The surface covered by this nanobody lay on the Rieske iron-sulfur subunit of the cytochrome bc1 complex from Actinomycetota. It consisted of loops rich in cysteine and histidine, with a leucine-glycine-proline stretch nearby and acidic side chains on the adjoining strands and helix. All structures and binding effects described here were computed, and none was measured.

Target sequence: MSAVGGAGGGRTAVADVDASAPVGTVVPAELDGLPVTVVRHEGGWVVVDDECTHAACPFGADGEVFDGHVLACNCHGSEFDLRTGEVLLGPAERALTVRALAVVEGRLVVAGDGPADRP

Starting nanobody: QVQLVESGGGLVQPGGSLRLSCAASGFTLSNYVVNWYRQVPGQGLEWVTSIDVDGDAEYADSVKGRFTVSRDNPKSTVSLQMNSLKPEDTGVYYCMAFLKRQLQPKHWGQGTQVTVSS

The predicted pose of the binder on its target:
Amino acid sequence: MSAVGGAGGGRTAVADVDASAPVGTVVPAELDGLPVTVVRHEGGWVVVDDECTHAACPFGADGEVFDGHVLACNCHGSEFDLRTGEVLLGPAERALTVRALAVVEGRLVVAGDGPADRP
Amino acid sequence: QVQLVESGGGLVQPGGSLRLSCAASGFTLSNYVVNWYRQVPGQGLEWVTSIDVDGDAEYADSVKGRFTVSRDNPKSTVSLQMNSLKPEDTGVYYCMAFLKRQLQPKHWGQGTQVTVSS
Repeated sequence: MSAVGGAGGGRTAVADVDASAPVGTVVPAELDGLPVTVVRHEGGWVVVDDECTHAACPFGADGEVFDGHVLACNCHGSEFDLRTGEVLLGPAERALTVRALAVVEGRLVVAGDGPADRP
Repeated sequence: QVQLVESGGGLVQPGGSLRLSCAASGFTLSNYVVNWYRQVPGQGLEWVTSIDVDGDAEYADSVKGRFTVSRDNPKSTVSLQMNSLKPEDTGVYYCMAFLKRQLQPKHWGQGTQVTVSS
């Protein structure tokens, strides 16, 4: 495996999913040994940390997607824009870190700008 | 009809108190998380407090120690006791209720005005 480094990520597989899964698909996964949540929104696939920034409620278990791009936490009702990570409705105050995923040979991988990922 | 209605707003001097109520009709609040938000002039919607189905509450730092939220499930109401009010607490207060484990049906009230002015 090429050592791209933790920050580069274009070769790091996150999950095996059906690339044709519909908008609103929310899948628990693991990235670098940490729980994450993979989400299909209208703009594509992304990965976020599994925990809501307010109270650490897991998105993989309790997250829902609305309006094609809004990720809602069903613990306290916080909402986030999956395109940017921006908080749309509190109690959360901190944005999610959102990382785009690409489909490569039936796997979701973190998109990167490494030597293997040419546009 | 399913409705959520806020009441209890008004004009109060700094240091005063108000008690807001959030009442459900057409449904019961016993399985709902209830949040309070306020819209402060010139700013967006600010989260104030949440109360979970078991009565556990959380508060924004700006109101902690001054506001207390409670629920009365037999009456399908949630109350917000606001003490030691400050001019920066002025705004329209909304309650919002949502039910876990279903599509997120958010019920919003129409708001009640709180004005803190000397």

Residues are numbered sequentially along each chain, without an antibody numbering scheme. In the starting model, the binder's framework residues Y37, W47 and W108 covered the target's L89, G90 and P91. Binder N35 and E58 hydrogen-bonded to the target's H76 backbone and H54, respectively, while CDR3 reached from the C75 loop to F66 and E79. Each design changed the current lead and was compared with it.

The first design made the change V33L in CDR1, where valine only grazed the target's C75. Predicted affinity rose, and this became the current lead. Leucine brushed both C75 and H76, so its extra reach may have filled a little space beside that loop.

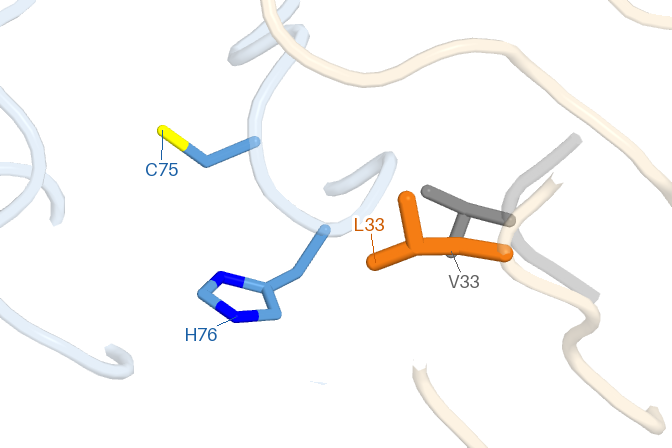
V33L beside target C75 and H76, with the old side chain in gray, the new one in orange and target residues in blue. Throughout, dashed lines are the polar contacts of just the one model drawn; a bond that most other predictions lack is treated as absent in the text.

The next design combined F98H, R101M and K106Q in CDR3. F98 had rested against the target's C75, H76 and G77. R101 had formed a salt bridge with target D62 and a backbone-to-backbone hydrogen bond with N74, and K106 had paired with target E79. Predicted affinity fell sharply. The complex could not be modelled reliably, so new contacts were unknown, though removing positive charges that faced acidic partners was a plausible cause.

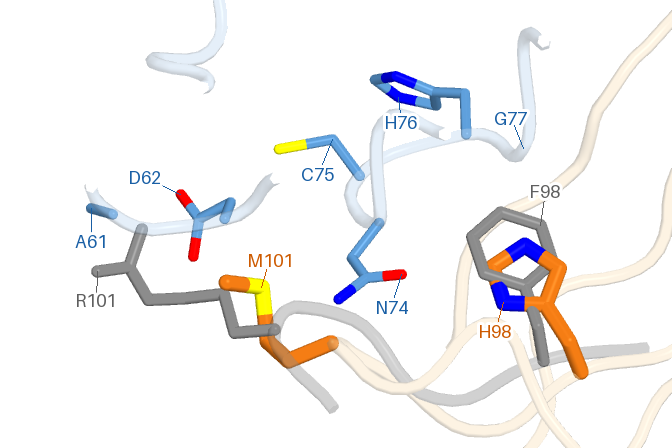
F98H and R101M near target D62, N74, C75, H76 and G77.

L33F was then paired with E58Y in CDR2. The leucine had lightly touched the target's C75 and H76, and the glutamate had hydrogen-bonded to its H54. This design underperformed in silico. F33 lay against C75 and Y58 against H76, but the bond to H54 was gone. The aromatic contacts may not have repaid that loss, although neither change was tested alone.

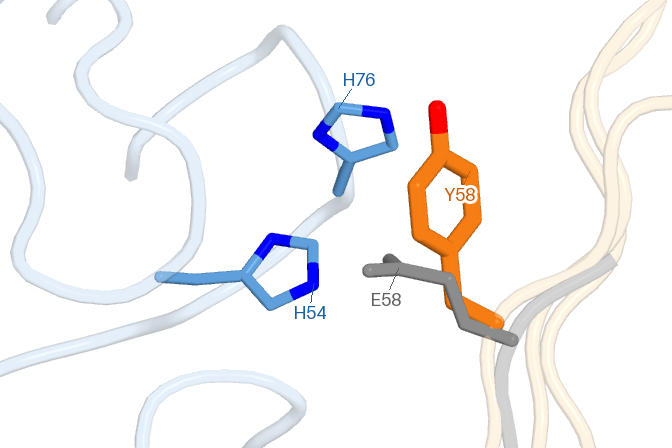
E58Y with target H54 and H76.

K100N replaced a CDR3 lysine that had only skimmed the target's N74. Predicted binding was essentially unchanged, and the lead was kept. Asparagine found no lasting partner, suggesting that the lysine and its charge had contributed little.

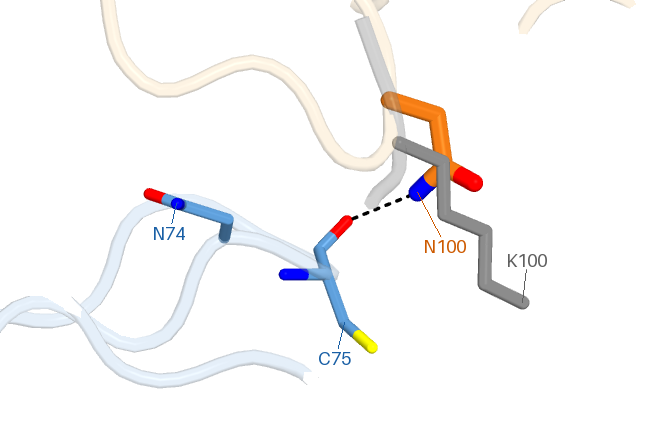
K100N near target N74 and C75.

Another design brought together N35D, L99Q and R101Y. In the lead, N35 of CDR1 bonded to the target's H76 backbone, L99 of CDR3 grazed its N74, and R101 engaged D62 and the N74 backbone. The set was predicted to impair binding severely, and no dependable binding geometry emerged. Aspartate cannot donate a side-chain hydrogen bond as asparagine does, and tyrosine cannot form a salt bridge, so either might have contributed.

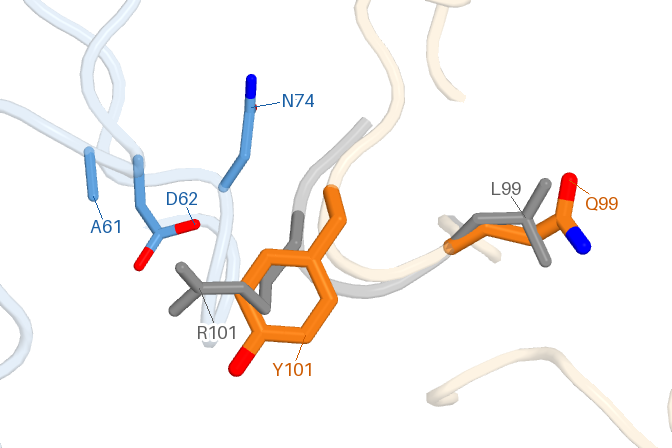
R101Y and L99Q, laid onto the earlier design's pose, near target A61, D62 and N74.

F98H returned alongside R101K, altering the ring that sat on the target's C75 to G77 and the arginine that held D62 and N74. Predicted binding was reduced. H98 lay against H76 and bonded to its backbone, and binder L33 also settled against H76, but K101 merely brushed N74. Lysine kept the charge without keeping the salt bridge, hinting that arginine's reach and shape mattered.

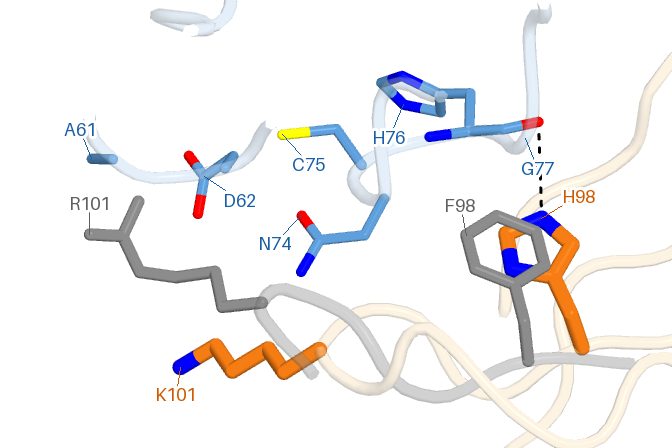
F98H and R101K with target D62, N74, C75, H76 and G77.

The CDR3 changes L103R, Q104T and K106R came next. In the current lead, L103 leaned on the target's E64, Q104 touched it faintly, and K106 formed a salt bridge with E79. The design outperformed in silico, and all three changes were carried forward. R103 stayed against E64, while T104 had no persistent contact. R106 kept the E79 bridge, lay against target F66 and G77, and hydrogen-bonded to N74 and the backbones of C73 and G77. Arginine's flat guanidinium group can donate hydrogen bonds in several directions, making this network a likely contributor, though its share was not isolated.

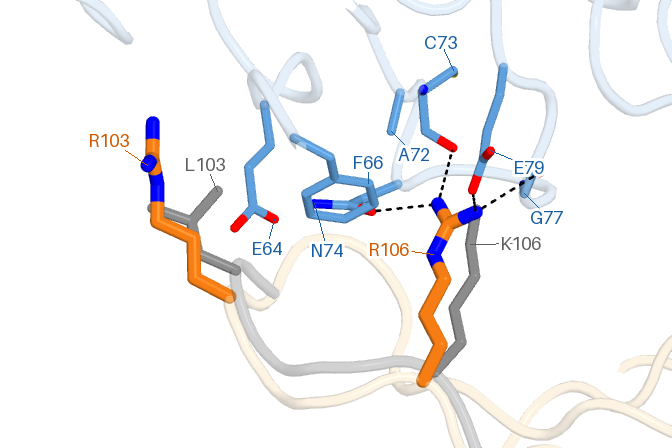
K106R and L103R among target E64, F66, C73, N74, G77 and E79.

R101F was combined with the reversions R103L and R106K. These removed the arginines that engaged the target's D62 and N74 backbone, its E64, and its F66 to E79 region, respectively. Predicted affinity fell. F101 lay against D62 without polar bonds, L103 moved to F66 and A72, and K106 retained only the E79 bridge. The nonpolar contacts apparently could not replace the lost polar ones.

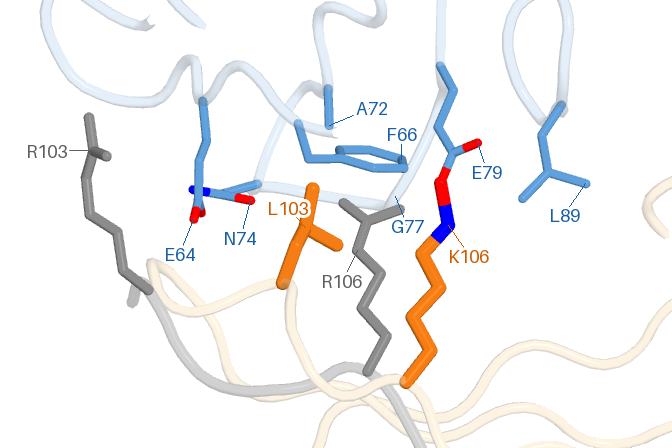
R106K and R103L with target E64, F66, A72, N74, G77 and E79.

On its own, F98R exchanged the ring covering the target's C75, H76 and G77 for a long, charged side chain. Predicted affinity held about level, and the change was not adopted. R98 lay along N74, H76 and G77 and bonded to the N74 backbone. Binder L33, Y37 and W47 gained contact with target H76, G90 and E93, respectively, but R101 fitted less closely against D62, and R106 lost F66 and its bond to C73. Gains and losses seemed to cancel.

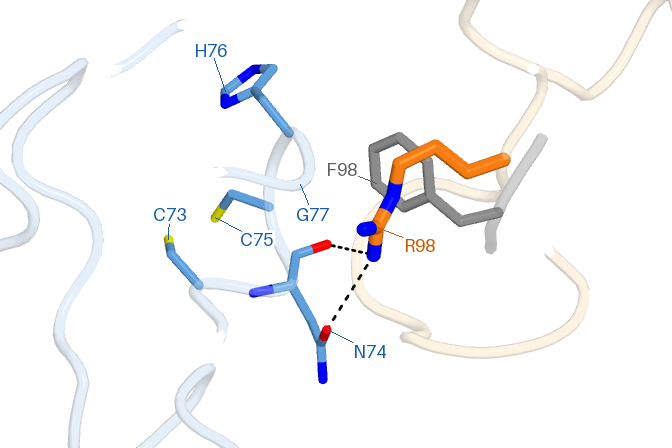
F98R along target C73 through G77.

N35Q and R103D changed the binder's hydrogen-bond partner for the target's H76 backbone and the arginine lying against target E64. Together they were predicted to destabilize the complex. Q35 preserved the bond, and D103 gained one to N74, but its negative charge sat close to that of E64. Repulsion was a reasonable explanation, although a cost from the longer glutamine could not be excluded.

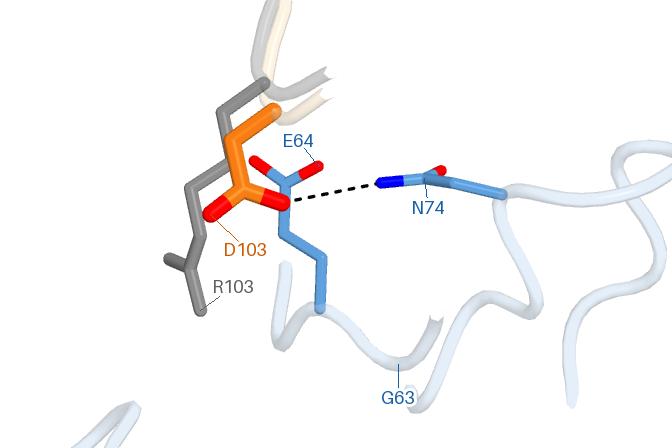
R103D beside target G63, E64 and N74.

L99V shortened a CDR3 side chain that had only slight contact with the target's N74. Predicted binding improved, making this the current lead. Valine touched N74 just as lightly, while binder L33 now rested against target H76. The effect may have been indirect, with the beta-branched residue favoring a suitable loop shape.

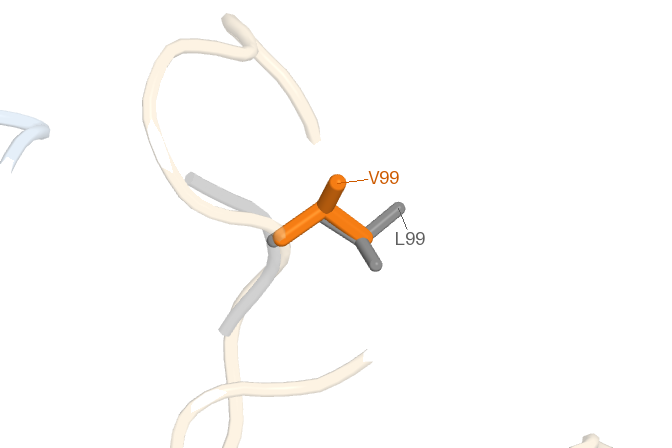
L99V, with no target residue near enough to be drawn.

V99K and R106S then replaced that valine near the target's N74 and the arginine that engaged F66, C73, N74, G77 and E79. Predicted affinity dropped steeply. K99 still grazed N74, but S106 made no sustained contact and the binder changed position. Binder L33, E58 and R101 lost close packing with target H76, H54 and D62, respectively. Serine was probably too short to hold the arginine's partners, though the lysine may have added to the disruption.

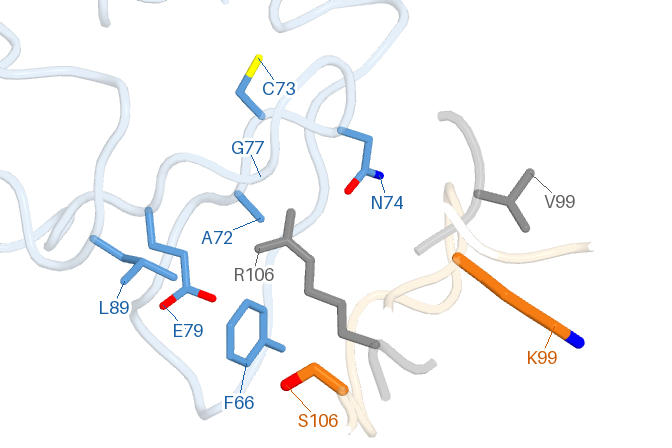
R106S and V99K with target F66, C73, N74, G77 and E79.

R101Y was tried alone. The arginine lay against the target's D62 and C75, with a salt bridge to D62 and a backbone bond to N74. The change was predicted to impair binding. Tyrosine kept the backbone bond and the C75 contact but lost D62, which pointed to the value of pairing with that acid.

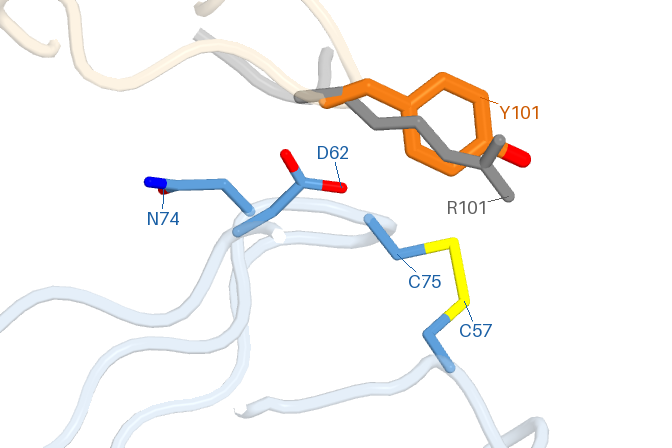
R101Y with target C57, D62, N74 and C75.

K100V altered a lysine that, in this lead, rested against the target's C75. Predicted binding stayed about the same, so the lead stood. Valine made the same contact, and, as with asparagine earlier, the charge appeared dispensable.

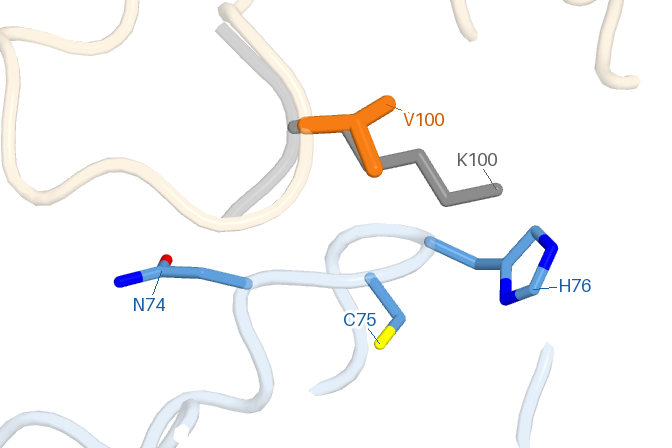
K100V beside target N74, C75 and H76.

A further design carried E58A, R101S and Q102S. E58 had touched and hydrogen-bonded to the target's H54, R101 had held D62, C75 and N74, and Q102 in CDR3 had bonded to N74 through its own backbone. Predicted binding was greatly reduced. Both serines kept the backbone bonds and S101 hydrogen-bonded to D62, but the salt bridge was gone and A58 left H54. Although binder R106 lay closer against target E79, L33 lost H76, F98 lost C75, and R103 lost a bond to the G63 backbone. Shortening several side chains probably loosened the interface as a whole.

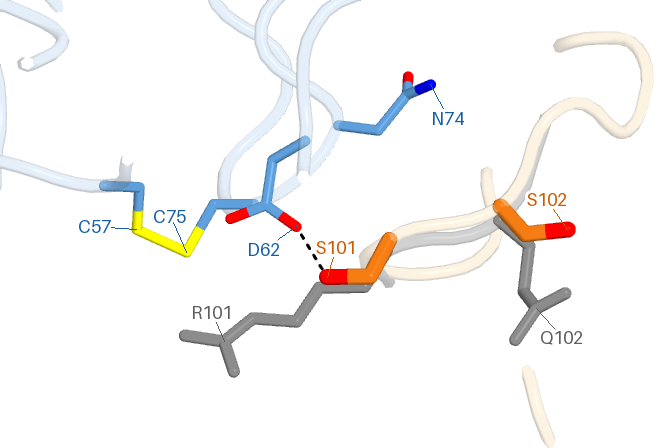
R101S and Q102S near target C57, D62, N74 and C75.

Q102L changed only the glutamine whose backbone bonded to the target's N74. It underperformed the current lead in silico. Leucine just brushed E64 and N74, and the bond disappeared. So did the backbone bond between binder R101 and N74, the bond from R103 to target G63, and the packing of L33 against H76. Since serine had preserved the N74 bonds, leucine may have disturbed the local shape of CDR3.

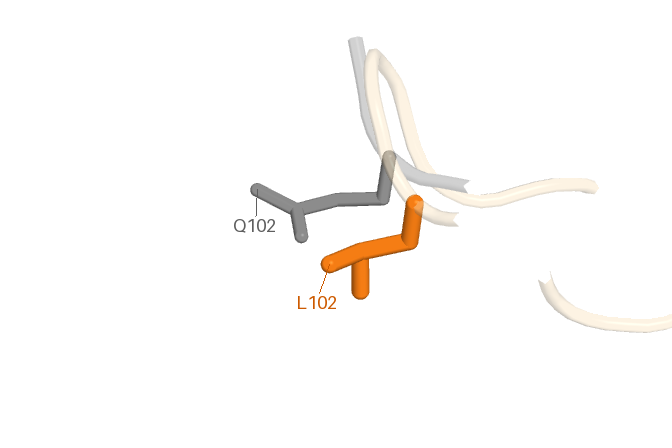
Q102L, with no target residue within drawing range.

R101F, now by itself, replaced the arginine engaging the target's D62, C75 and N74 backbone. It was predicted to destabilize the complex strongly. Phenylalanine lay against D62 and C75 but formed neither the salt bridge nor the backbone bond, and binder L33 lost its fit against H76. Tyrosine had kept that backbone bond, which may explain its smaller penalty.

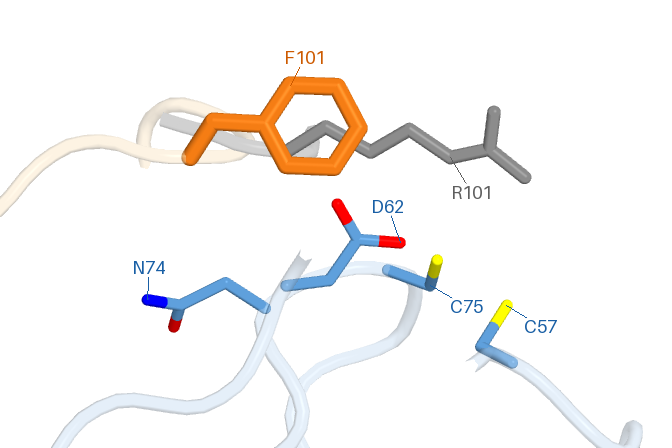
R101F with target C57, D62, N74 and C75.

N35Y, R103P and R106V were introduced together. N35 had bonded to the target's H76 backbone, R103 had bonded to its G63 backbone and lain against E64, and R106 had engaged F66, C73, N74, G77 and E79. Predicted affinity fell a long way. Y35 kept the bond and lay against H76 and P91, and binder Y37 gained contact with target G90. However, P103 and V106 held nothing consistently, the binder sat differently, and Q102 lost its bond to N74. Added aromatic contact seemingly could not offset releasing this part of CDR3.

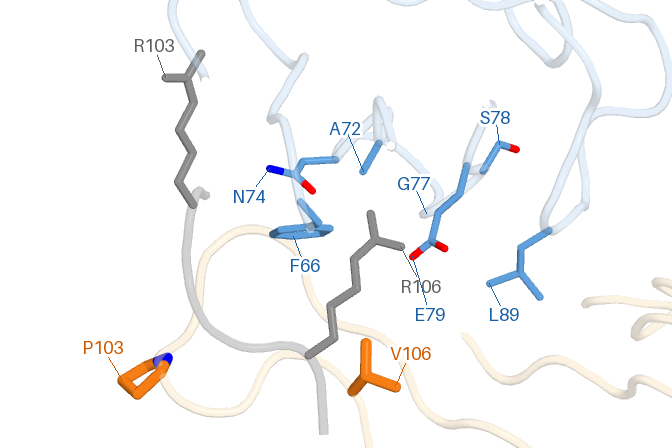
R106V and R103P with target F66, N74, G77 and E79.

L29G in CDR1 was paired with K100V. L29 had no regular contact with the target, while K100 rested against its C75. The pair was predicted to improve binding and became the current lead. G29 also stayed clear of the target, and V100 lightly touched N74 and C75. Binder E58 lost its packing against H54, and R106 lost its contacts with G77, so the contacts did not explain the gain. Because K100V alone had made little difference, L29G or the combination was probably responsible, perhaps through the shape of CDR1.

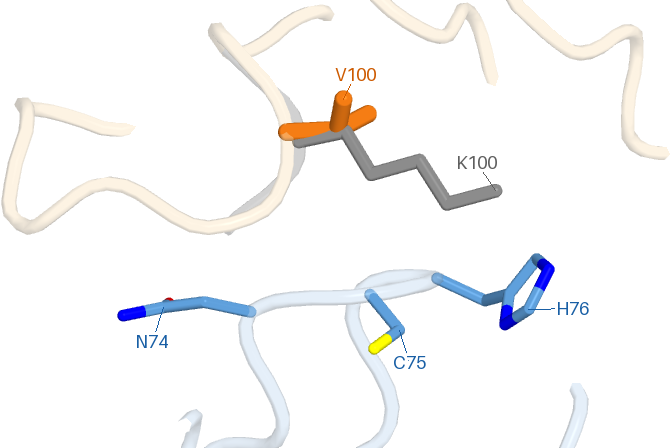
K100V near target N74, C75 and H76.

This lead was the best design overall, carrying L29G, V33L, L99V, K100V, L103R, Q104T and K106R. Its predicted binding was far better than that of the starting nanobody, and its interface was modelled with confidence.

Final nanobody: QVQLVESGGGLVQPGGSLRLSCAASGFTGSNYLVNWYRQVPGQGLEWVTSIDVDGDAEYADSVKGRFTVSRDNPKSTVSLQMNSLKPEDTGVYYCMAFVVRQRTPRHWGQGTQVTVSS

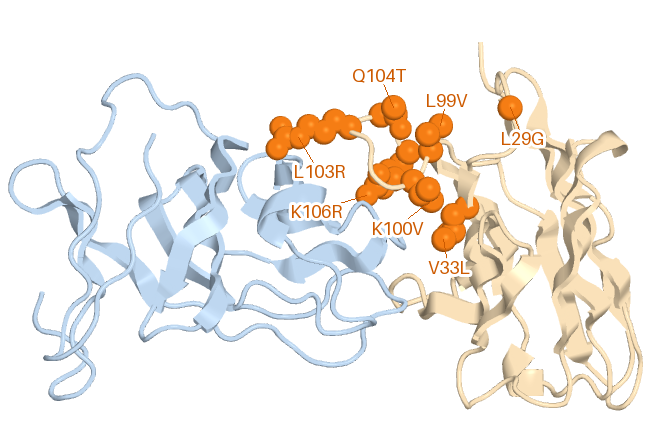
The whole final complex, with the target in pale blue, the binder in pale orange and side chains that differ from the start as orange spheres.

For this target, the predictions favored a CDR3 that met the acidic side chains with arginines and hydrogen-bonded along the N74 region. Binder R101, paired with target D62, had the clearest support, since both aromatic replacements tested alone lowered predicted affinity. R106, reaching target F66, C73, N74 and, in earlier leads, E79, and R103, beside G63 and E64, were favored too, though only tested alongside other changes. Glutamine at binder position 102 was preferred to leucine, apparently because it preserved the backbone bonds to N74.

Around the target's C75 and H76, the models favored leucine at binder position 33, a large side chain such as phenylalanine or arginine at 98, and valine at 99, while position 100 was tolerant. Binder N35 and E58 supplied hydrogen bonds to target H76 and H54, and the unaltered Y37, L45, W47 and W108 provided hydrophobic cover for target L89 to P91. Glycine at binder position 29 seemed to help without touching the target. The predictions argued against aromatic residues at 101 and, less conclusively, against an acid at 103, short side chains at 106, and giving up the bond from E58 to H54.